Client: My target is a CRISPR-associated protein from Campylobacterota, possibly a single domain of it: MKAFLLFSHKLSQEQQQDLKLHYSVSEFVSLPKELQILWSQVPSQLESLKDYLNPIKEFIENNAAKNDIALISGDFGATFHMVNFCQNLGLLCVYATTKRDSFESMNEKGELVKTSTFKHVRFREYEK

The starting design is a 69-residue minibinder: SDREEAEQEIEERMEEAKDYIIRNGGKLSGIQKDVVESAIDFLAYQYGFIPEYLEDMYDELMDFLRENA

In silico complex, binder last:
């Protein structure tokens, strides 16, 4: 299966292995450069994203097969549109979940400070 | 610095999440909750931290986003 990356950051080695192992991903498909710019730089002045996202929708429709994976994260409106679109094509839309570990320590001023670290847990399906 | 830029990006994303919740009348659908959660968690994972001064806001947002209907 292919994993289409609607995503502006790099996947860690751990995240790539998770998709390969648990989702049978054999190929990661990045957006072409022009489409990656569209995904990463959604203009805030647009009243609607429908036409703006059409080139990305066309790319997915022309290259994806049913049950392929779509990893989608970014601008809230754009992500919402593309999750709906990809789900209607029969793709499995996912996002990564993380575990936050927090601990308390004392700073030089004697104040209690809370520090967090983050670890990858799994990929989860967007609700339908 | 790179750390200051990361902190600013994290804070901006969390402020955007608060505004998004408000614009939707304080209630998000399941997909909308997932959309917001994914964007914040990917960012926190990429940088490996969230700033201490944002810890309470992070907890409040994640409690809201993970609350079942």

What is the site like?

Consultant: The target offers an aromatic patch at F76 and F80, a polar region around H9, Q15 and S73, and strands carrying Y95, F118 and the basic R100 and K114. The binder's second helix makes most of the contacts, flanked by its first and third. All structures and outcomes here are computed rather than measured.

Client: Take that design as the template, meaning the best so far. What does the replacement A44Y do in the second helix?

Consultant: It is computed to be strongly unfavorable. A44 rests against target F118, and with tyrosine the model finds no reliable placement for the binder. The ring probably needs more room than the site allows.

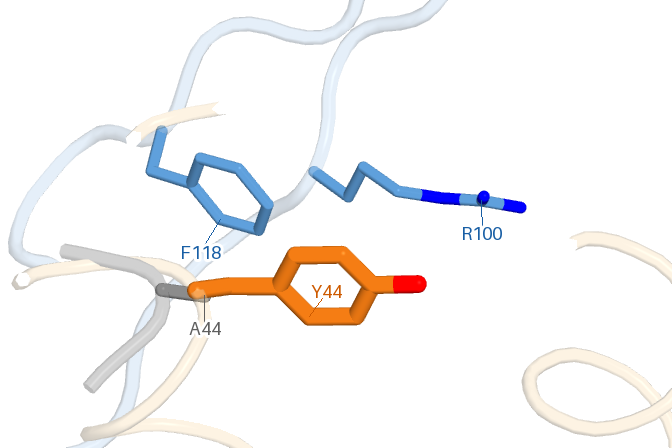
Binder A44Y beside target R100 and F118, with the old side chain gray, the new one orange and target residues blue. Each close-up shows one of several predicted models, with close polar atoms joined by dashes; the text counts only contacts that most of the models share.

Client: What about G30K+Y45S, in the same helix?

Consultant: Predicted affinity decreases. Y45 hydrogen-bonds to target S12 and lies against Q15, T98, K119 and H120, whereas serine reaches only T98. K30 settles against target E127, but binder I31 and D34 lose contacts there. Removing the ring is the likelier cause, though the trial doesn't isolate it.

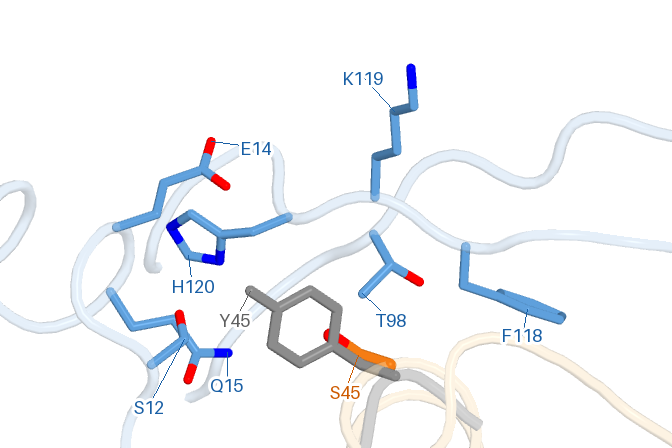
Binder Y45S among target S12, Q15, T98, K119 and H120.

Client: And E55Y, in the third helix?

Consultant: The modelled interaction is about the same. Tyrosine gives up the salt bridge to target R100, but still touches K114 and hydrogen-bonds to the S116 backbone, which may compensate. The template stays.

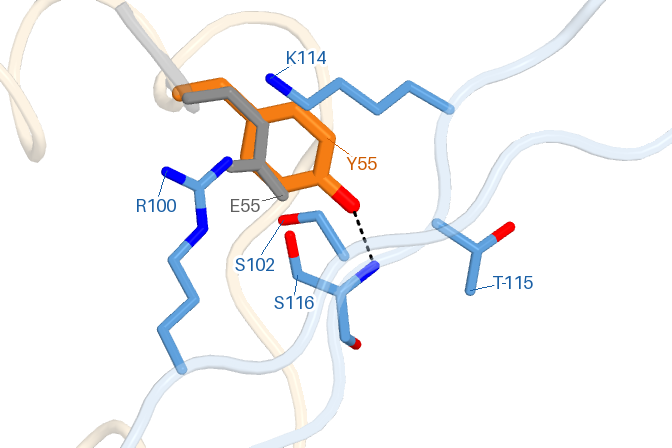
Binder E55Y near target R100, K114 and S116.

Client: How does D34E+S38A fare, back in the second helix?

Consultant: It is favored by the calculation and becomes the template. The longer E34 keeps the hydrogen bonds to target Y95 and the E127 backbone, and adds packing against E127 despite their like charges. A38 stays against Y95 but loses serine's bonds to target S73 and Y126. Both new residues generally suit helices better, which might outweigh the lost polar contacts.

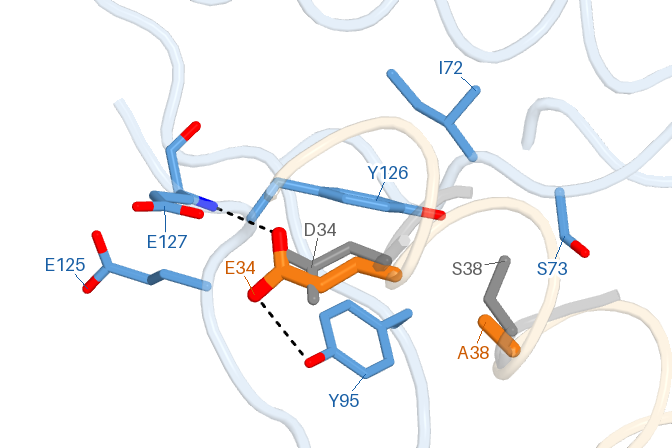
Binder D34E+S38A with target S73, Y95, Y126 and E127.

Client: What happens with E9D+F49L+I50L?

Consultant: Predicted affinity hardly moves, so none is kept. In the loop after the second helix, L50 preserves the contact with target F118 and adds a backbone hydrogen bond to S116. Binder positions 9 and 49 at most graze the target, before or after.

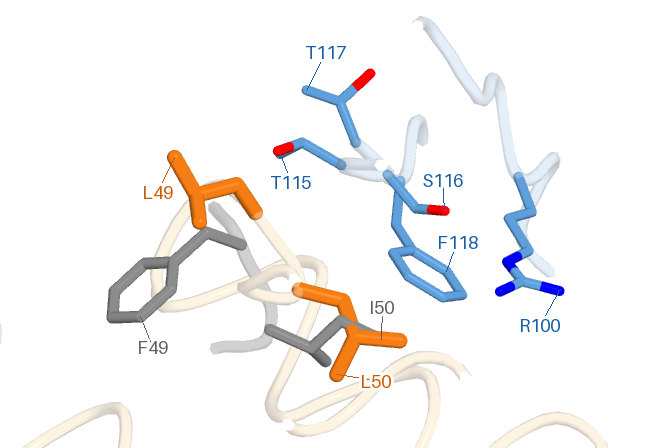
Binder F49L+I50L beside target S116, T117 and F118.

Client: And E9Q+R13V+E55D?

Consultant: The calculation is indifferent, and the template stands. In the first helix, V13 touches target F76 as arginine does, while Q9 has no lasting contact. D55 loses the hydrogen bonds to target S116 but forms salt bridges with both R100 and K114, plausibly an even trade.

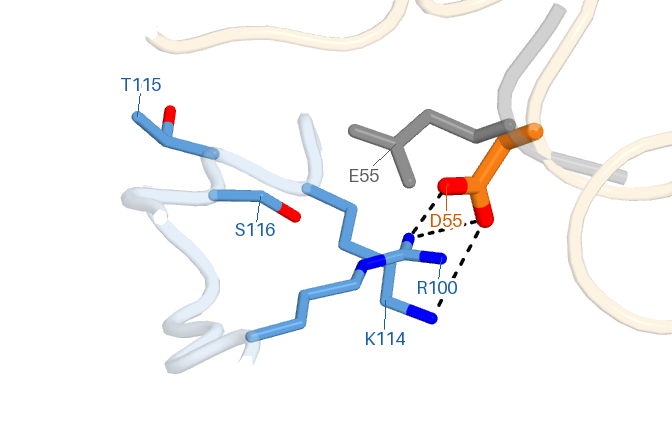
Binder E55D with target R100, K114 and S116.

Client: What does F42E do in the second helix?

Consultant: The modelled interaction gets stronger, and E42 is carried forward. Glutamate keeps phenylalanine's contacts with target F7 and H9 and adds a hydrogen bond to Q15, while binder D41 regains one to target T98. I infer that this partly polar pocket prefers a side chain that can both pack and accept hydrogen bonds.

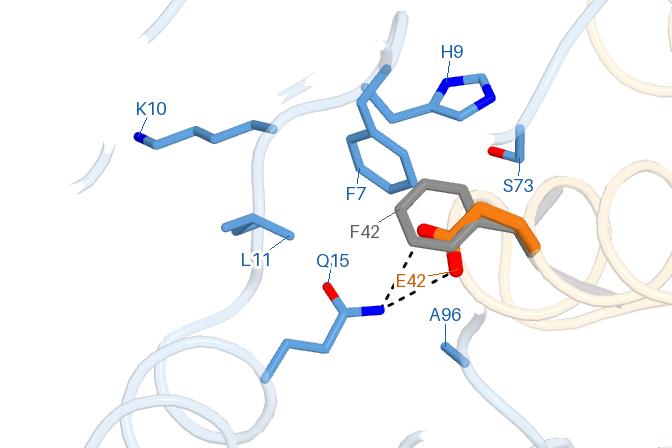
Binder F42E near target F7, H9, Q15 and S73.

Client: What about E52D, in the third helix?

Consultant: It is computed to be neutral and isn't retained. The shorter side chain no longer reaches target V113. Elsewhere, binder E55 loses its salt bridge to target R100 while binder E37 gains one to R124, so the changes may cancel.

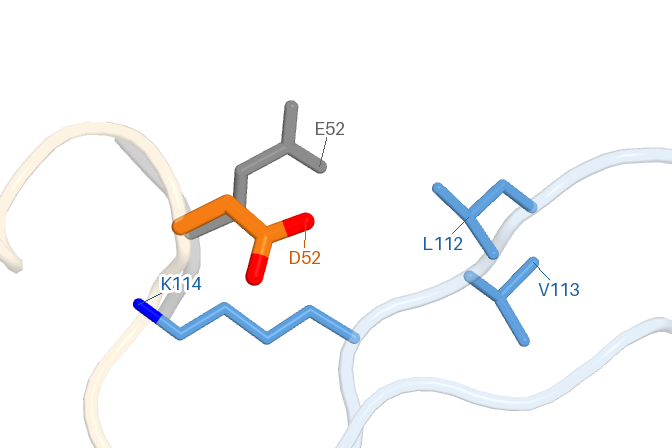
Binder E52D beside target L112, V113 and K114.

Client: And D41N, in the second helix?

Consultant: This design is more likely to bind, by the model, and becomes the template. The contacts don't readily explain it: N41 loses the hydrogen bond to target T98 and only brushes T98 and F118, although binder Q46 gains a bond to the target's K10 backbone. Removing a negative charge next to binder E42 may help.

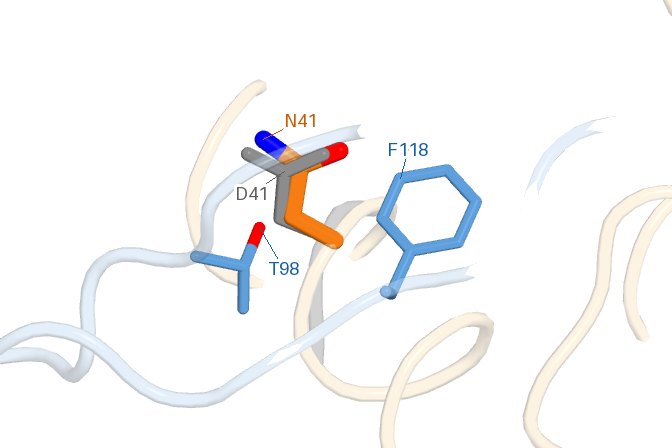
Binder D41N with target T98 and F118.

Client: How does A38R+E42L+I50L compare?

Consultant: It is heavily disfavored by the calculation. No dependable bound arrangement emerges, so there are no new contacts to read. Arginine may be too large for alanine's place against target Y95, and leucine cannot make E42's hydrogen bond to target Q15. I50L is less suspect, having been part of a neutral trial.

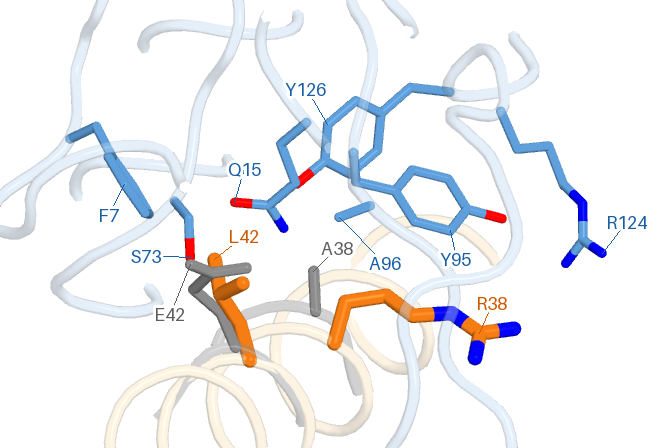
Binder A38R+E42L among target F7, Q15, S73, Y95 and Y126.

Client: What about E9S+I31Y?

Consultant: The modelled interaction gets weaker. Early in the second helix, I31 sits against target F80 and E127. Tyrosine leaves E127, reaches V83 and Y126, and bonds to the F80 backbone. Further along, binder E42 and Q46 lose their bonds to target Q15 and K10. Since position 9 is peripheral, I suspect that the bulky ring shifts the helix.

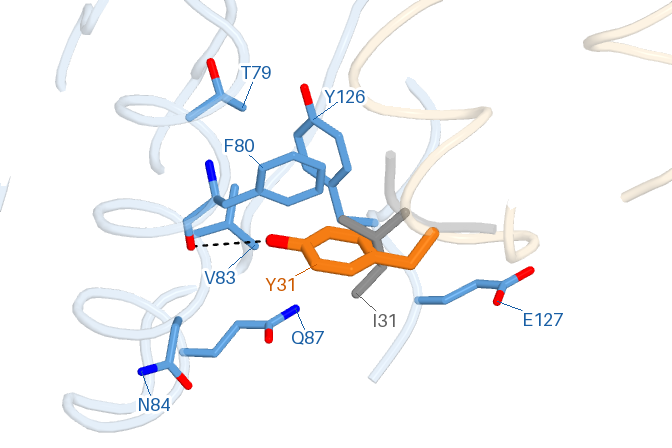
Binder I31Y near target F80, V83, Y126 and E127.

Client: And N41D+Y45W+Q46E?

Consultant: Predicted affinity decreases sharply. W45 loses tyrosine's hydrogen bond to target S12 and its contacts with K119 and H120, and E46 loses the bond to the target's K10 backbone. D41 recovers its bond to target T98 but reverses a favorable replacement. Any of the three could contribute.

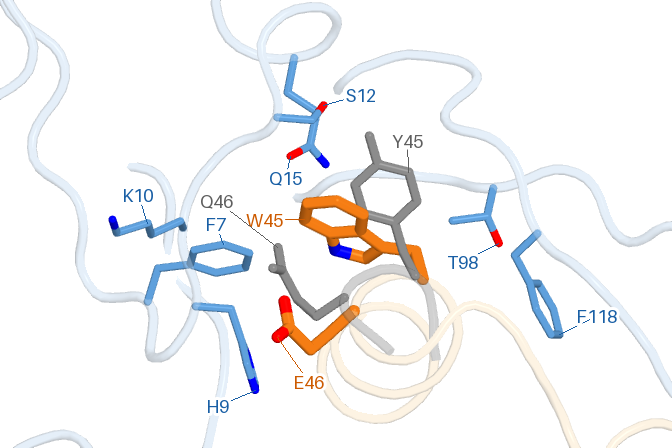
Binder Y45W+Q46E with target H9, K10, S12, Q15 and T98.

Client: What comes of Y45E+E55M+Y58I?

Consultant: The binder is far less likely to bind, by the model. Of tyrosine's target partners, E45 retains only Q15 and H120. M55 touches target R100 but cannot form a salt bridge, and I58 loses the ring's packing against R100 and F118. Both the second and third helices give up contacts, so the cost may be shared.

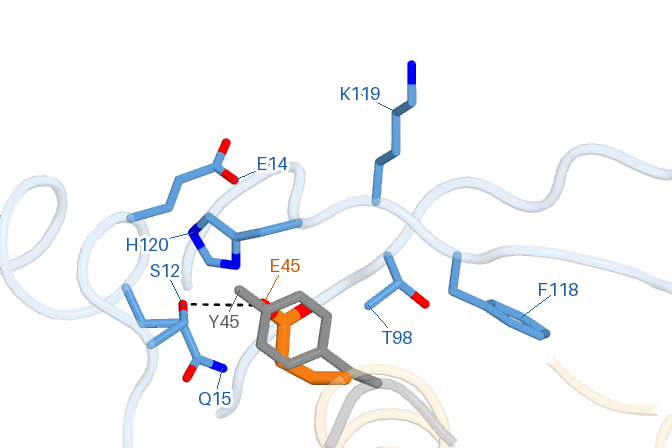
Binder Y45E among target S12, Q15, T98 and H120.

Client: What does I50L do alone?

Consultant: It leaves predicted affinity essentially unchanged. Either side chain covers target F118, and leucine's added backbone bond to S116 brings no evident benefit. The template keeps I50.

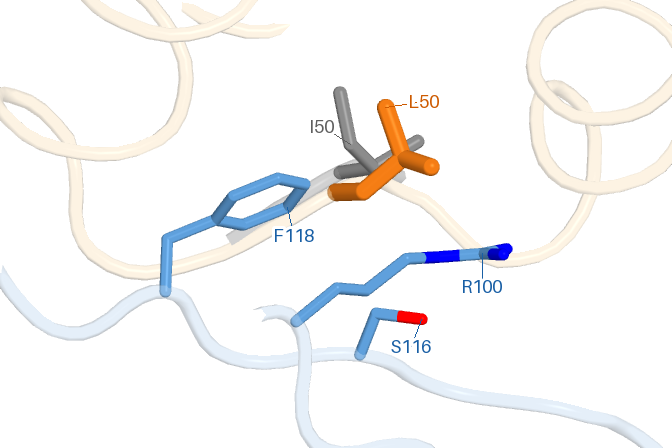
Binder I50L beside target R100, S116 and F118.

Client: And R13K+V35A+A39G, across the first two helices?

Consultant: Predicted affinity increases, and all three enter the template. K13 stays on target F76 and adds a hydrogen bond to the G74 backbone. A35 keeps target T79 but releases F76 and F80, while G39 only skims the surface where alanine touches F76. Smaller side chains may let the helix settle differently: binder I31 now reaches target V83, and E42 exchanges its bond to target Q15 for bonds to H9 and the S8 backbone. No single replacement can take the credit.

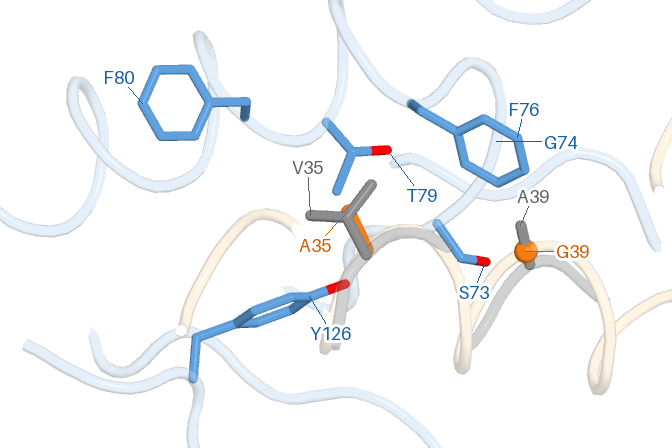
Binder V35A+A39G facing target S73, G74, F76, T79 and F80.

Client: How about K13N+A17V+E37D?

Consultant: The modelled interaction gets much weaker. N13 loses the bond to target G74 and most of its contact with F76. V17 still touches F76, and D37 keeps the salt bridge to target R124. Position 13 shows the clearest loss, but all three new residues are poorer helix formers, which may also matter.

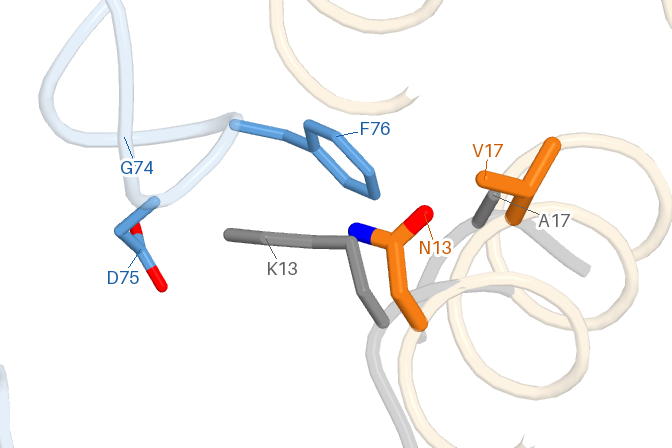
Binder K13N+A17V near target G74, D75 and F76.

Client: What does E34Q+E42Q+E52P do?

Consultant: The calculation finds little difference, so the template holds. Q34 removes the like-charge pairing with target E127 and bonds to Y95 and the E125 backbone. Q42 bonds to target Q15 in place of S8, H9 and S73, and P52 still touches target V113. This suggests that none of these positions strictly needs a charge.

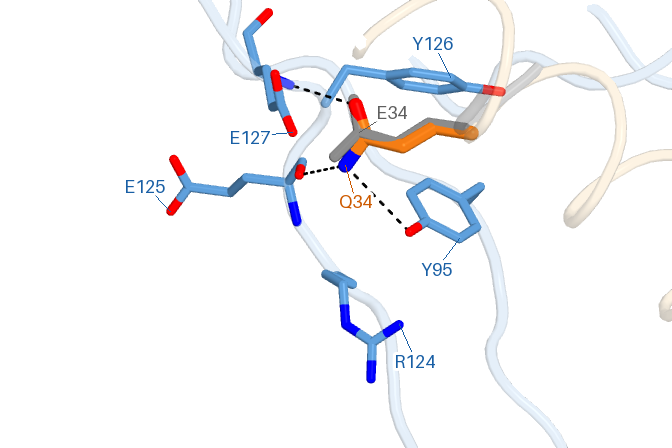
Binder E34Q with target Y95, E125, Y126 and E127.

Client: And N24H, in the first helix?

Consultant: It is computed to make no real difference and is not kept. Neither side chain makes a lasting contact with the target.

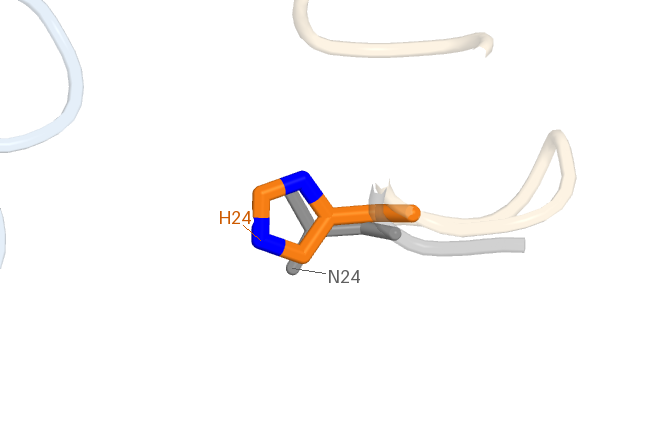
Binder N24H, with no target residue close enough to be drawn.

Client: Which design is best overall?

Consultant: The one carrying R13K+D34E+V35A+S38A+A39G+D41N+F42E. Its predicted affinity is far above the starting design's, and its interface is modelled with confidence: SDREEAEQEIEEKMEEAKDYIIRNGGKLSGIQKEAVEAGINELAYQYGFIPEYLEDMYDELMDFLRENA

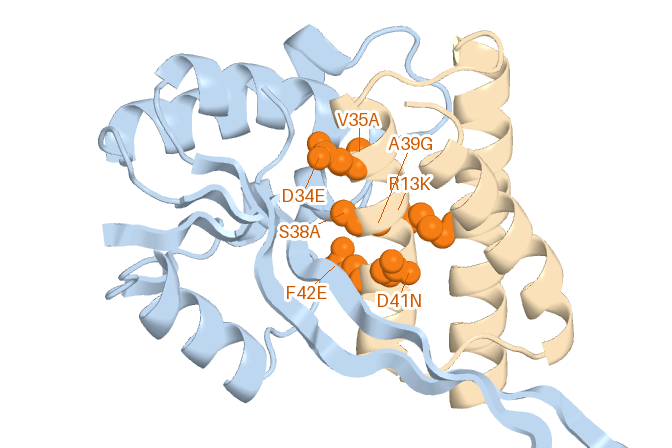
The whole final complex, with the target pale blue, the binder pale orange and side chains that differ from the start as orange spheres.

Client: So what does this target want from a binder?

Consultant: The predictions favor a central helix with tyrosine at 45, spanning target S12, Q15, T98 and H120, and a hydrogen-bonding glutamate, or perhaps glutamine, at 42 near target F7 and H9. They prefer asparagine to aspartate at 41. Small residues suit binder positions 35, 38, 39 and 44, and a long polar one suits 34, although only 44 among these is tested alone.

On one flank, the favored design sets K13 against target G74 and F76, and I31 against F80. On the other, binder I50 and Y58 cover target F118, while E55 and D59 pair with the basic patch at R100 and K114, with some latitude at 55. The predictions argue against bulk at 44 and, from combined replacements, against large residues at 31 or 38, exchanging Y45, or introducing K13N+A17V+E37D together.